User: The site on this SnoaL-like domain-containing protein mixes greasy side chains with amides and charged groups. How can a nanobody cover the first kind without leaving the others short of hydrogen bonds?

Target: MGTILKENAVSFLQLVASGNVREAYQRYAGPNFRHHNPFFRGDAHSLMLAMEENAAKNPHKILEVKRAIEEGNIVAVHSHVKQNQEDLGGAVVHIFRFHNDQIVELWDVGQPIPADSPNENGMF

Starting nanobody: QLQLVESGGGLVQAGGSMRLSCAASGTIRGATVGWHRQAPGKQRELVAKIEGGSTYYDDSVKGRFTISRDNTKNTVYLQMNSLKVEDTAVYYCAAGIFALLWIEYWGQGTQVTVSS

Predicted structure:
């Protein structure tokens, strides 16, 4: 089921979603952590600050992990994220690269859940 | 942090037209972008959005309003034609992105008043 890397990846995401962003980074972010989100500078600090500010404005976020896959030092976590209970939210995949059990690289890809979809199987 | 600033609102006669603009302080390429409105005493409602290359319009505005975006100017537009008194509201621009989690940004709103 879970290895230490899968558990660390899920714990990081849960802390961020609950608004404990600095704790998430303090526990799990390695030195020279970089990310690949196209909306921010690629350093850890820029993204951390944005997440903190968003958490203050949206204190009822929900994160539901659907599955996690580990291959070596890479973990992919597939989740349903919502701003609050009433939000349809989005499907997101976070891909973490670990070194010495700390996150050193992050990719994220997400897709909003449409209100209408011809796909009877839903997003999950 | 992305900032959104609406402009183009004001007073217009019923049957008239108006174009709202929403200038973003950074790229909105790949973001879900849209317009919402809130009439006095009512809940904010989605008017139109662009999501993954598709457009959505509320039934009350379909055929009259057109949403578009110019990614080179980081601007979202709402062209409003055949305006009705019931279109009177504060119109808000919104953008959603995935950055670790889902983040929403909202503008301050611009008043649209349609007089009979």

Expert: The starting design relies mostly on its CDR3 loop. The structures and binding effects here are a model's predictions, plausible but unmeasured. Numbering is sequential along each chain, not an antibody scheme.

User: In CDR3, Leu100 lies against target Phe12, Val16 and Met51, and its backbone hydrogen-bonds to His94 and Asp108. Does Leu100→Tyr make a better binder?

Expert: No, a far worse one is predicted, with no reliable binding pose. The phenol ring is probably too bulky for this pocket.

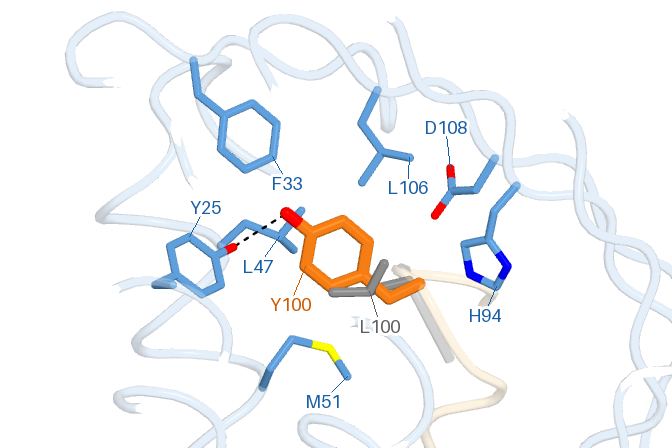
Leu100→Tyr, old side chain gray and new orange, with target residues including Tyr25, Met51 and His94 in blue. Each close-up shows one of several predicted models, with close polar atoms joined by dashes; some don't hold up in repeat predictions, and the text doesn't count them.

User: After Leu100→Lys, in that same pocket, does binding go down?

Expert: Yes, predicted binding falls steeply, and no convincing complex forms. Burying a charge among nonpolar residues is the likely cost.

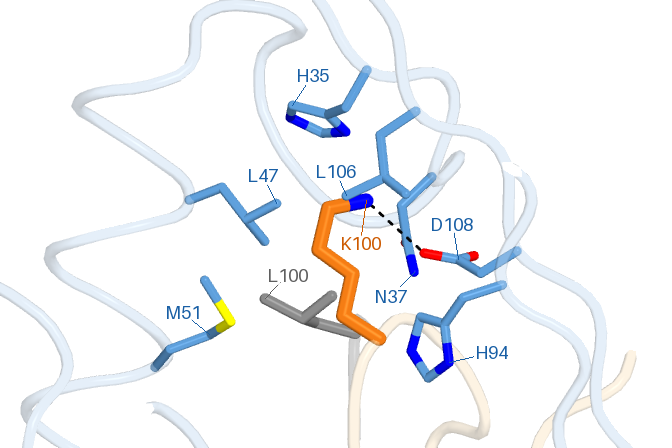
Leu100→Lys with target Leu47, Met51 and Asp108.

User: Binder Phe98 rests on target Gly90, Gly110, Gln111 and Pro112, with a backbone hydrogen bond to Asn37. Suppose Phe98→Arg is introduced?

Expert: Binding would probably weaken greatly. The pose becomes uncertain, perhaps because a charged, flexible chain poorly replaces a nonpolar ring.

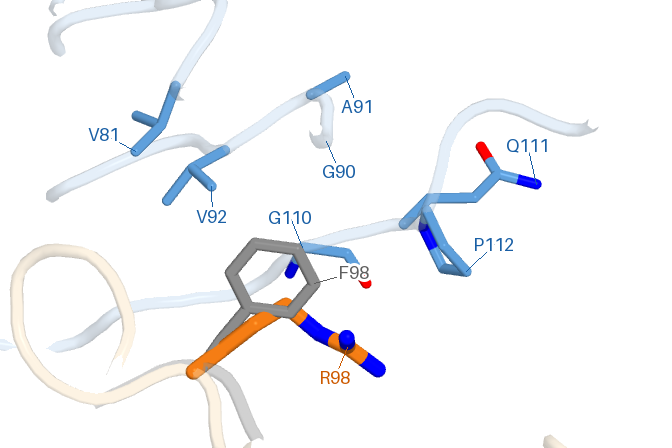
Phe98→Arg with target Gly90, Gly110 and Pro112.

User: Binder Ala99 touches target Phe40, next to Leu100 in its pocket. Does Ala99→Asn with Leu100→Tyr help?

Expert: No, this design is predicted to be far worse and cannot be placed reliably. The tyrosine does that alone, so the asparagine's effect is unknown.

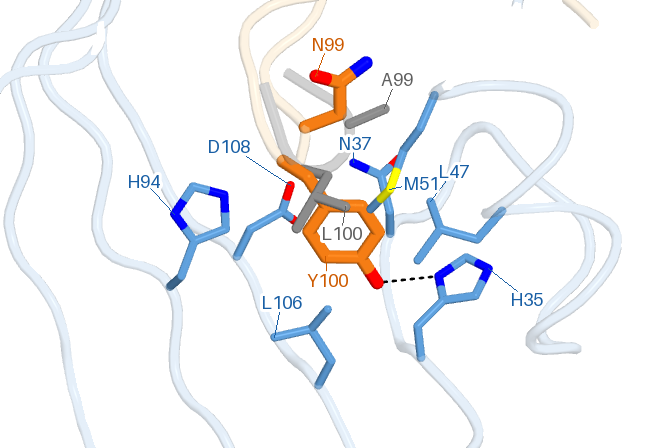
Ala99→Asn and Leu100→Tyr with target Asn37, Leu47 and His94.

User: In CDR2, Glu51 leans on target Pro112. Does binding drop after Glu51→Asp?

Expert: No, it is predicted to stay about level. The shorter chain only grazes Pro112, suggesting that contact matters little, while binder Leu100 picks up target Leu47 and Leu106. The starting design remains the current lead.

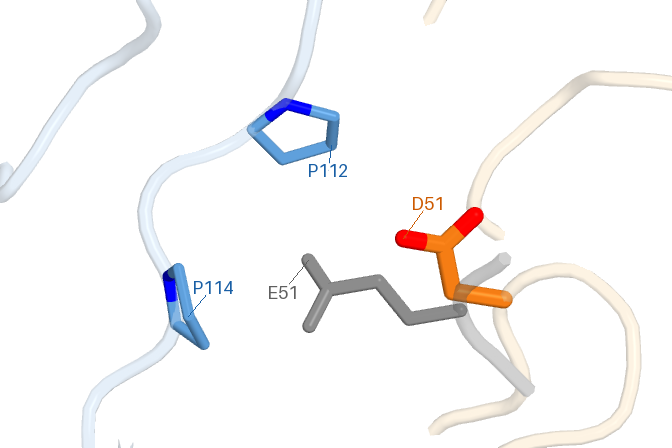
Glu51→Asp with target Pro112 and Pro114.

User: Arg29 in CDR1 brushes target Phe39, and Glu104 in CDR3 hardly meets target Asn54 and Gln83. What would Arg29→Ala plus Glu104→Asp do?

Expert: Binding would likely improve, and this becomes the current lead. Ala29 still only brushes Phe39, but Asp104 hydrogen-bonds to target Asn54, Asn58 and Gln83. Binder Leu100 gains target Leu47, and binder Leu101 loses target Lys61. The shorter acid may sit better among the amides, though neither mutation is tested alone.

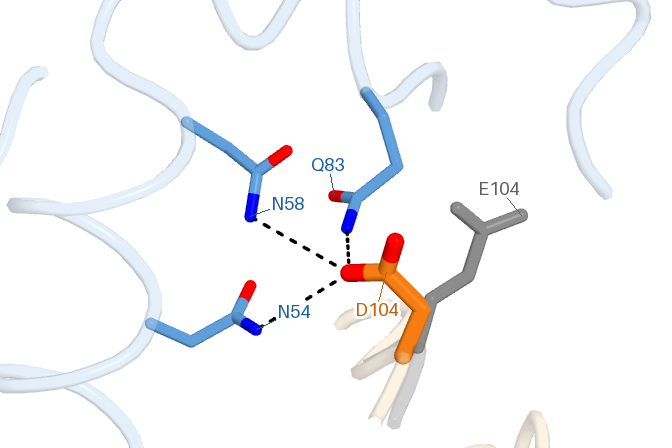
Glu104→Asp with target Asn54, Asn58 and Gln83.

User: Does Asp104→Gly, replacing the side chain bonded to those amides, improve the current lead?

Expert: No, predicted binding is far worse. Glycine scarcely reaches target Asn54 and Gln83, and binder Trp102 loses its backbone bond to target Lys61. The aspartate apparently anchors this end of the loop.

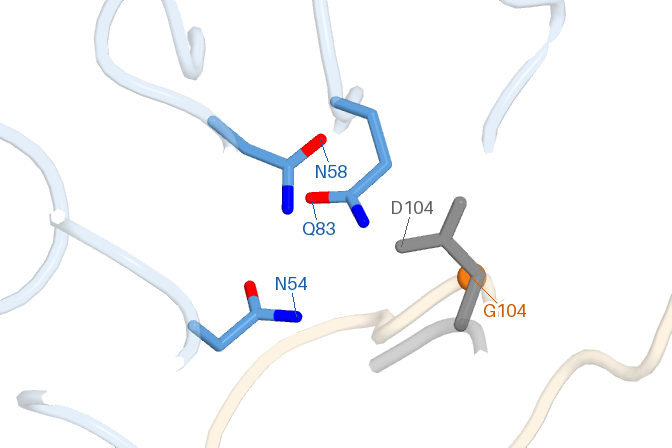
Asp104→Gly with target Asn54, Asn58 and Gln83.

User: Binder Leu100 now touches target Phe12, Val16, Leu47 and Met51, and binder Leu101 touches target Val16, Ala17, Met51 and Val81. Does binding fall after Leu100→Ile with Leu101→Val?

Expert: Yes, sharply, in the prediction. Ile100 keeps its contacts and adds packing against target His94 and Leu106, while Val101 trades Met51 and Val81 for target Lys61. Shorter reach or branching near the backbone could be responsible, and neither mutation can be singled out.

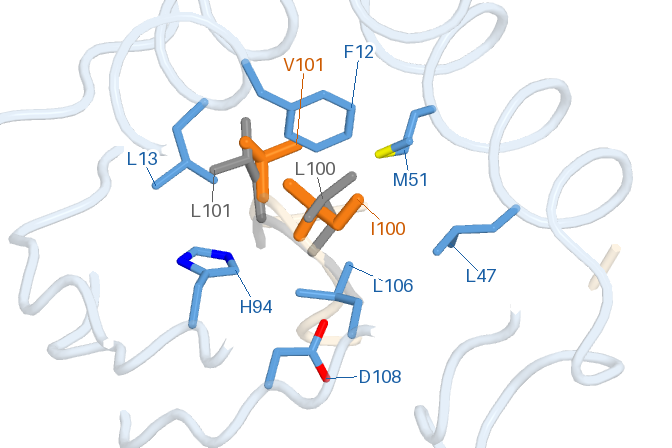
Leu100→Ile and Leu101→Val with target Phe12, Met51 and Leu106.

User: Binder Ile97 sits against target Phe39 and Phe40. Suppose the mutation is Ile97→Glu?

Expert: Binding would probably be much weaker, and no dependable pose emerges. Those aromatic rings presumably cannot repay a carboxylate for shedding its water.

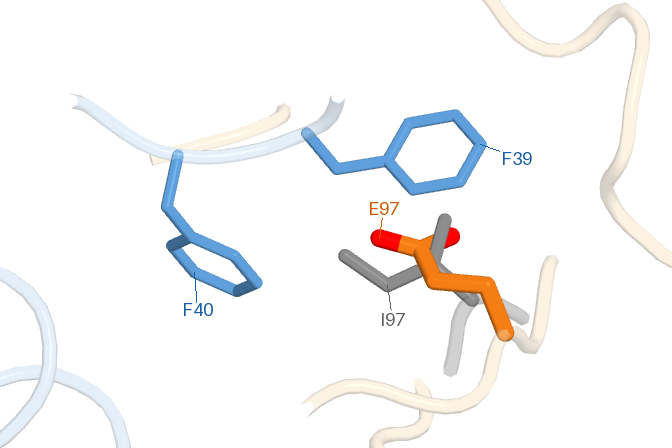
Ile97→Glu with target Phe39 and Phe40.

User: Does Ala99→Val, at the contact with target Phe40, make a better binder?

Expert: No, a far worse one is expected. Valine adds target Asn37 and Leu47, but binder Leu100 loses Leu47 and binder Asp104 loses its bond to target Asn54. The extra bulk seems to displace other parts of the loop.

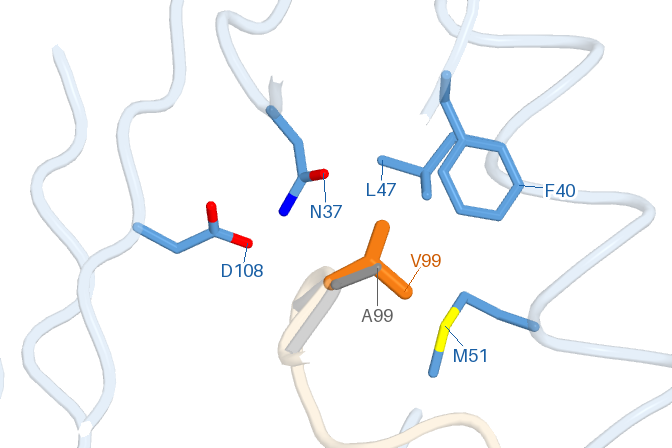
Ala99→Val with target Asn37, Phe40 and Leu47.

User: Gly30 in CDR1 just skims target Phe39. Does binding go down after Gly30→Arg?

Expert: Yes, modelled binding declines. Arginine finds no lasting partner, and binder Gln1 loses touch with target Ala50. These contacts do little to explain the decline.

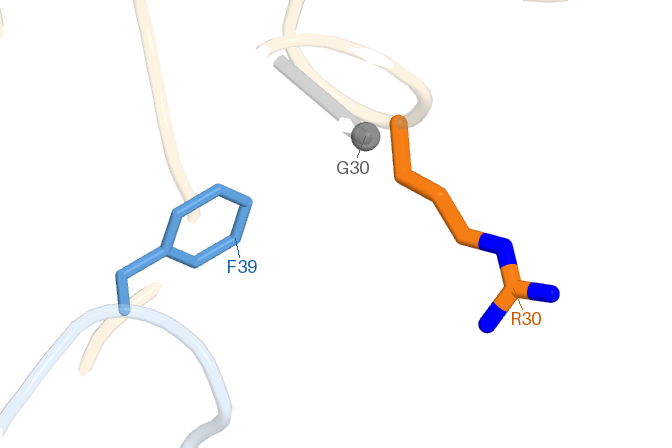
Gly30→Arg with target Phe39.

User: What would happen with Leu101→Tyr, where leucine meets target Val16, Ala17, Met51 and Val81?

Expert: Binding would probably weaken. Tyrosine hydrogen-bonds to the backbone of target Leu13 and swaps Met51 for Lys61. However, binder Leu100 loses target Phe12 and Val16, and binder Trp102 loses its backbone bond to Lys61. The ring may fit only at its neighbours' expense.

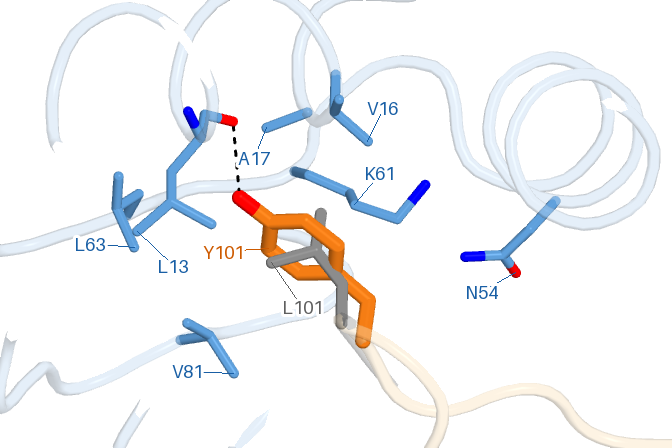
Leu101→Tyr with target Leu13, Val16 and Lys61.

User: Gly96 in CDR3 has no consistent contact with the target. Does Gly96→Leu give a better binder?

Expert: Yes, by prediction, and it becomes the current lead. Leucine has no consistent contact either, but binder Trp102 gains packing against target Val81 and Gly90 and a hydrogen bond to Val81's backbone. Binder Ile97 loses target Phe40. The benefit looks indirect, perhaps from restricting a flexible loop.

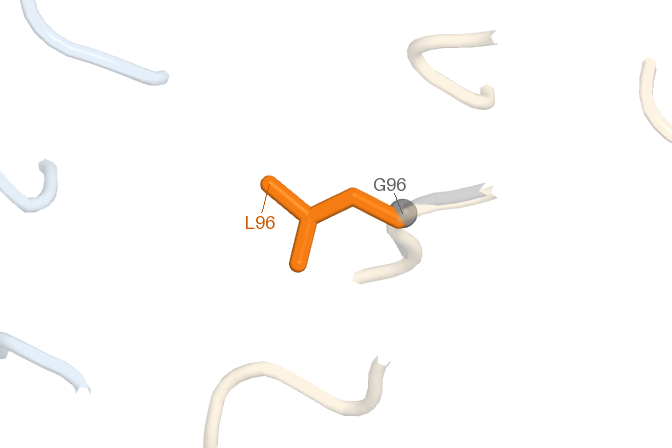
Gly96→Leu, with no target residue near enough to draw.

User: Binder Asp104 still bonds to target Asn54, Asn58 and Gln83. Does Asp104→Asn lower binding?

Expert: Yes, computed binding goes down. Asparagine keeps Asn58 and Gln83 but loses Asn54, and binder Trp102 loses its bond to target Val81. A carboxylate, accepting hydrogen bonds at both oxygens, probably suits these amides better.

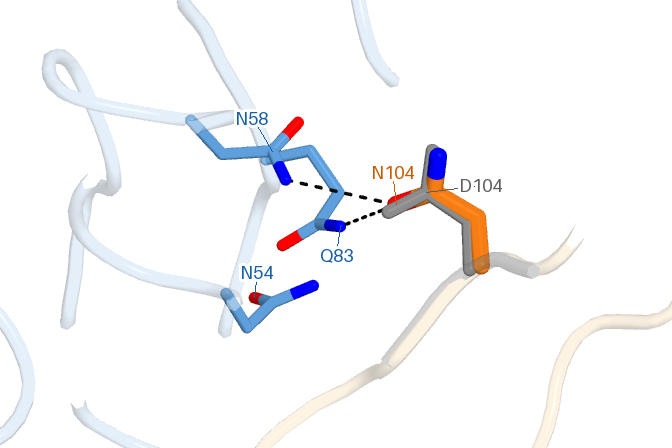
Asp104→Asn with target Asn54, Asn58 and Gln83.

User: Binder Trp102 spreads over target Val81, Gln83, Gly90, Val92 and Gly110 through Pro112, with hydrogen bonds to Lys61, Val81 and Gln83. Suppose Trp102→Leu is introduced?

Expert: Binding would likely improve, making this the current lead. Leucine keeps the backbone bond to target Lys61 and nestles against Val81, Lys82 and Gln83. Binder Phe98 shifts from target Val92, Asp108 and Val109 back onto Gly90, Gln111 and Pro112, suggesting that the two aromatic side chains compete for that surface.

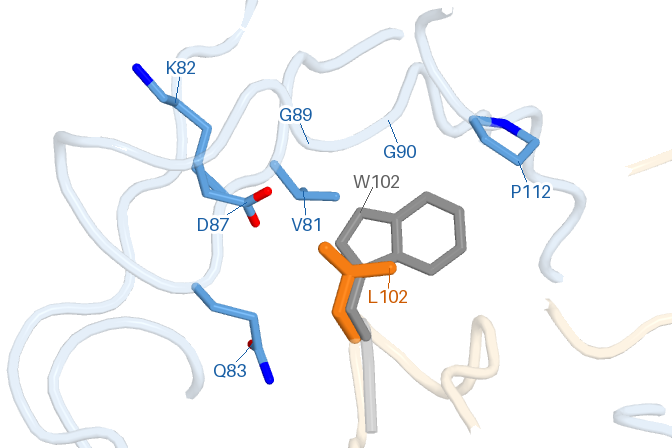
Trp102→Leu with target Val81, Lys82 and Gln83.

User: With Phe98 back on that surface, and Thr27 in CDR1 against target Phe39, does Thr27→Val plus Phe98→Gln help?

Expert: No, predicted binding is worse. Val27 only grazes Phe39. Gln98 keeps the backbone bond to target Asn37, lies against Val92, Asp108 and Gly110, and bonds to Gly110's backbone. Losing the ring's packing may hurt, but either mutation could contribute.

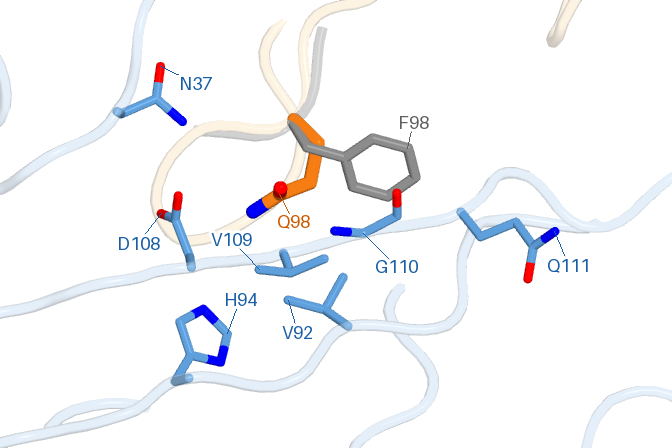
Phe98→Gln with target Asn37, Val92 and Gly110.

User: Binder Gly30 skims target Phe39, and binder Leu102 touches target Val81 through Gln83. Does binding drop after Gly30→Phe with Leu102→Trp?

Expert: Yes, it is expected to. Phe30 settles against Phe39 and tryptophan recovers its broad contacts, but binder Phe98 again leaves target Gly90, Gln111 and Pro112. Undoing the favorable leucine mutation plausibly explains the drop, and Phe30's own effect is unclear.

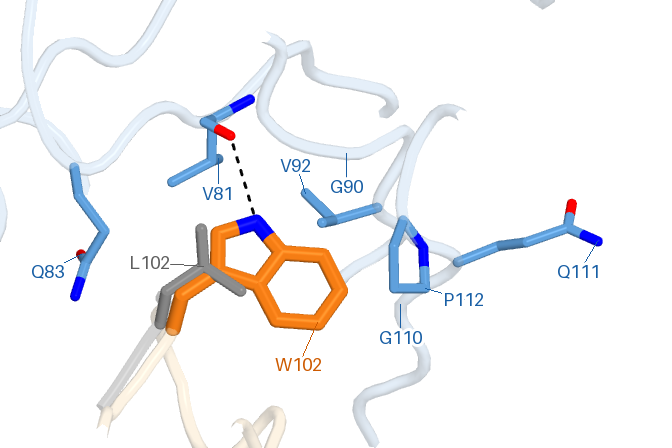
Leu102→Trp with target Val81, Gly90 and Pro112.

User: What would Asp104→Met do, where aspartate bonds to target Asn54, Asn58 and Gln83?

Expert: Binding would probably weaken greatly. Methionine makes only glancing contact with Gln83. Binder Leu102 loses target Lys61 and Lys82, and binder Ile103 loses target Phe40. Without its polar anchor, the loop presumably loosens.

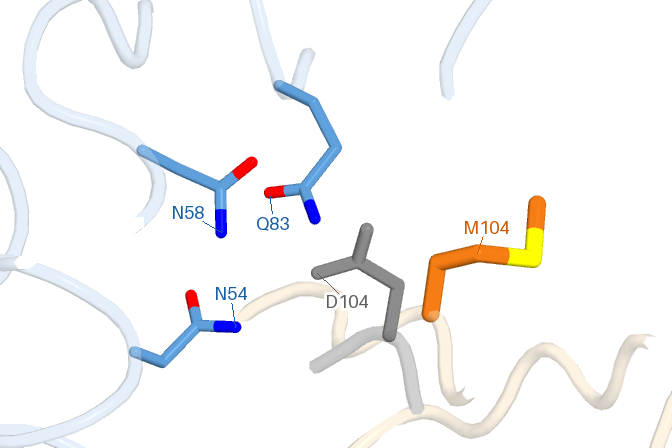
Asp104→Met with target Asn54, Asn58 and Gln83.

User: Which design is best overall?

Expert: The one carrying Arg29→Ala, Gly96→Leu, Trp102→Leu and Glu104→Asp. It is predicted to bind far better than the start, with a confidently modelled interface.

Final nanobody: QLQLVESGGGLVQAGGSMRLSCAASGTIAGATVGWHRQAPGKQRELVAKIEGGSTYYDDSVKGRFTISRDNTKNTVYLQMNSLKVEDTAVYYCAALIFALLLIDYWGQGTQVTVSS

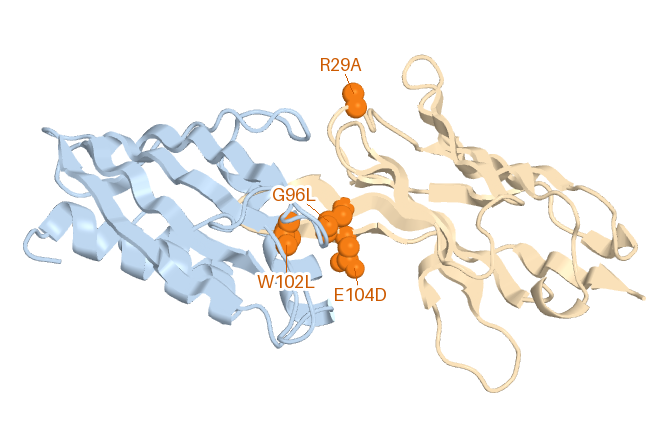
The final complex, target pale blue and binder pale orange, with side chains that differ from the start as orange spheres.

User: What does this target want from a binder?

Expert: The predictions favor a hydrophobic CDR3 stretch ending in a polar anchor. Ile97 and a small Ala99 cover target Phe39 and Phe40, while Phe98 lays its ring against target Gly90 and Gly110 through Pro112. Leucines at binder positions 100 and 101 fit the region around target Phe12, Val16 and Met51, and binder Ile103 also meets Met51. Position 102 favors leucine over tryptophan, and position 96 favors leucine over glycine despite lacking a steady contact. At 104, aspartate best matches target Asn54, Asn58 and Gln83.

They disfavor charge at binder positions 97, 98 and 100, extra bulk at 99 through 101, arginine at 30, and removal of the carboxylate at 104. A side chain that gains contacts can still lower predicted binding when its neighbours lose theirs.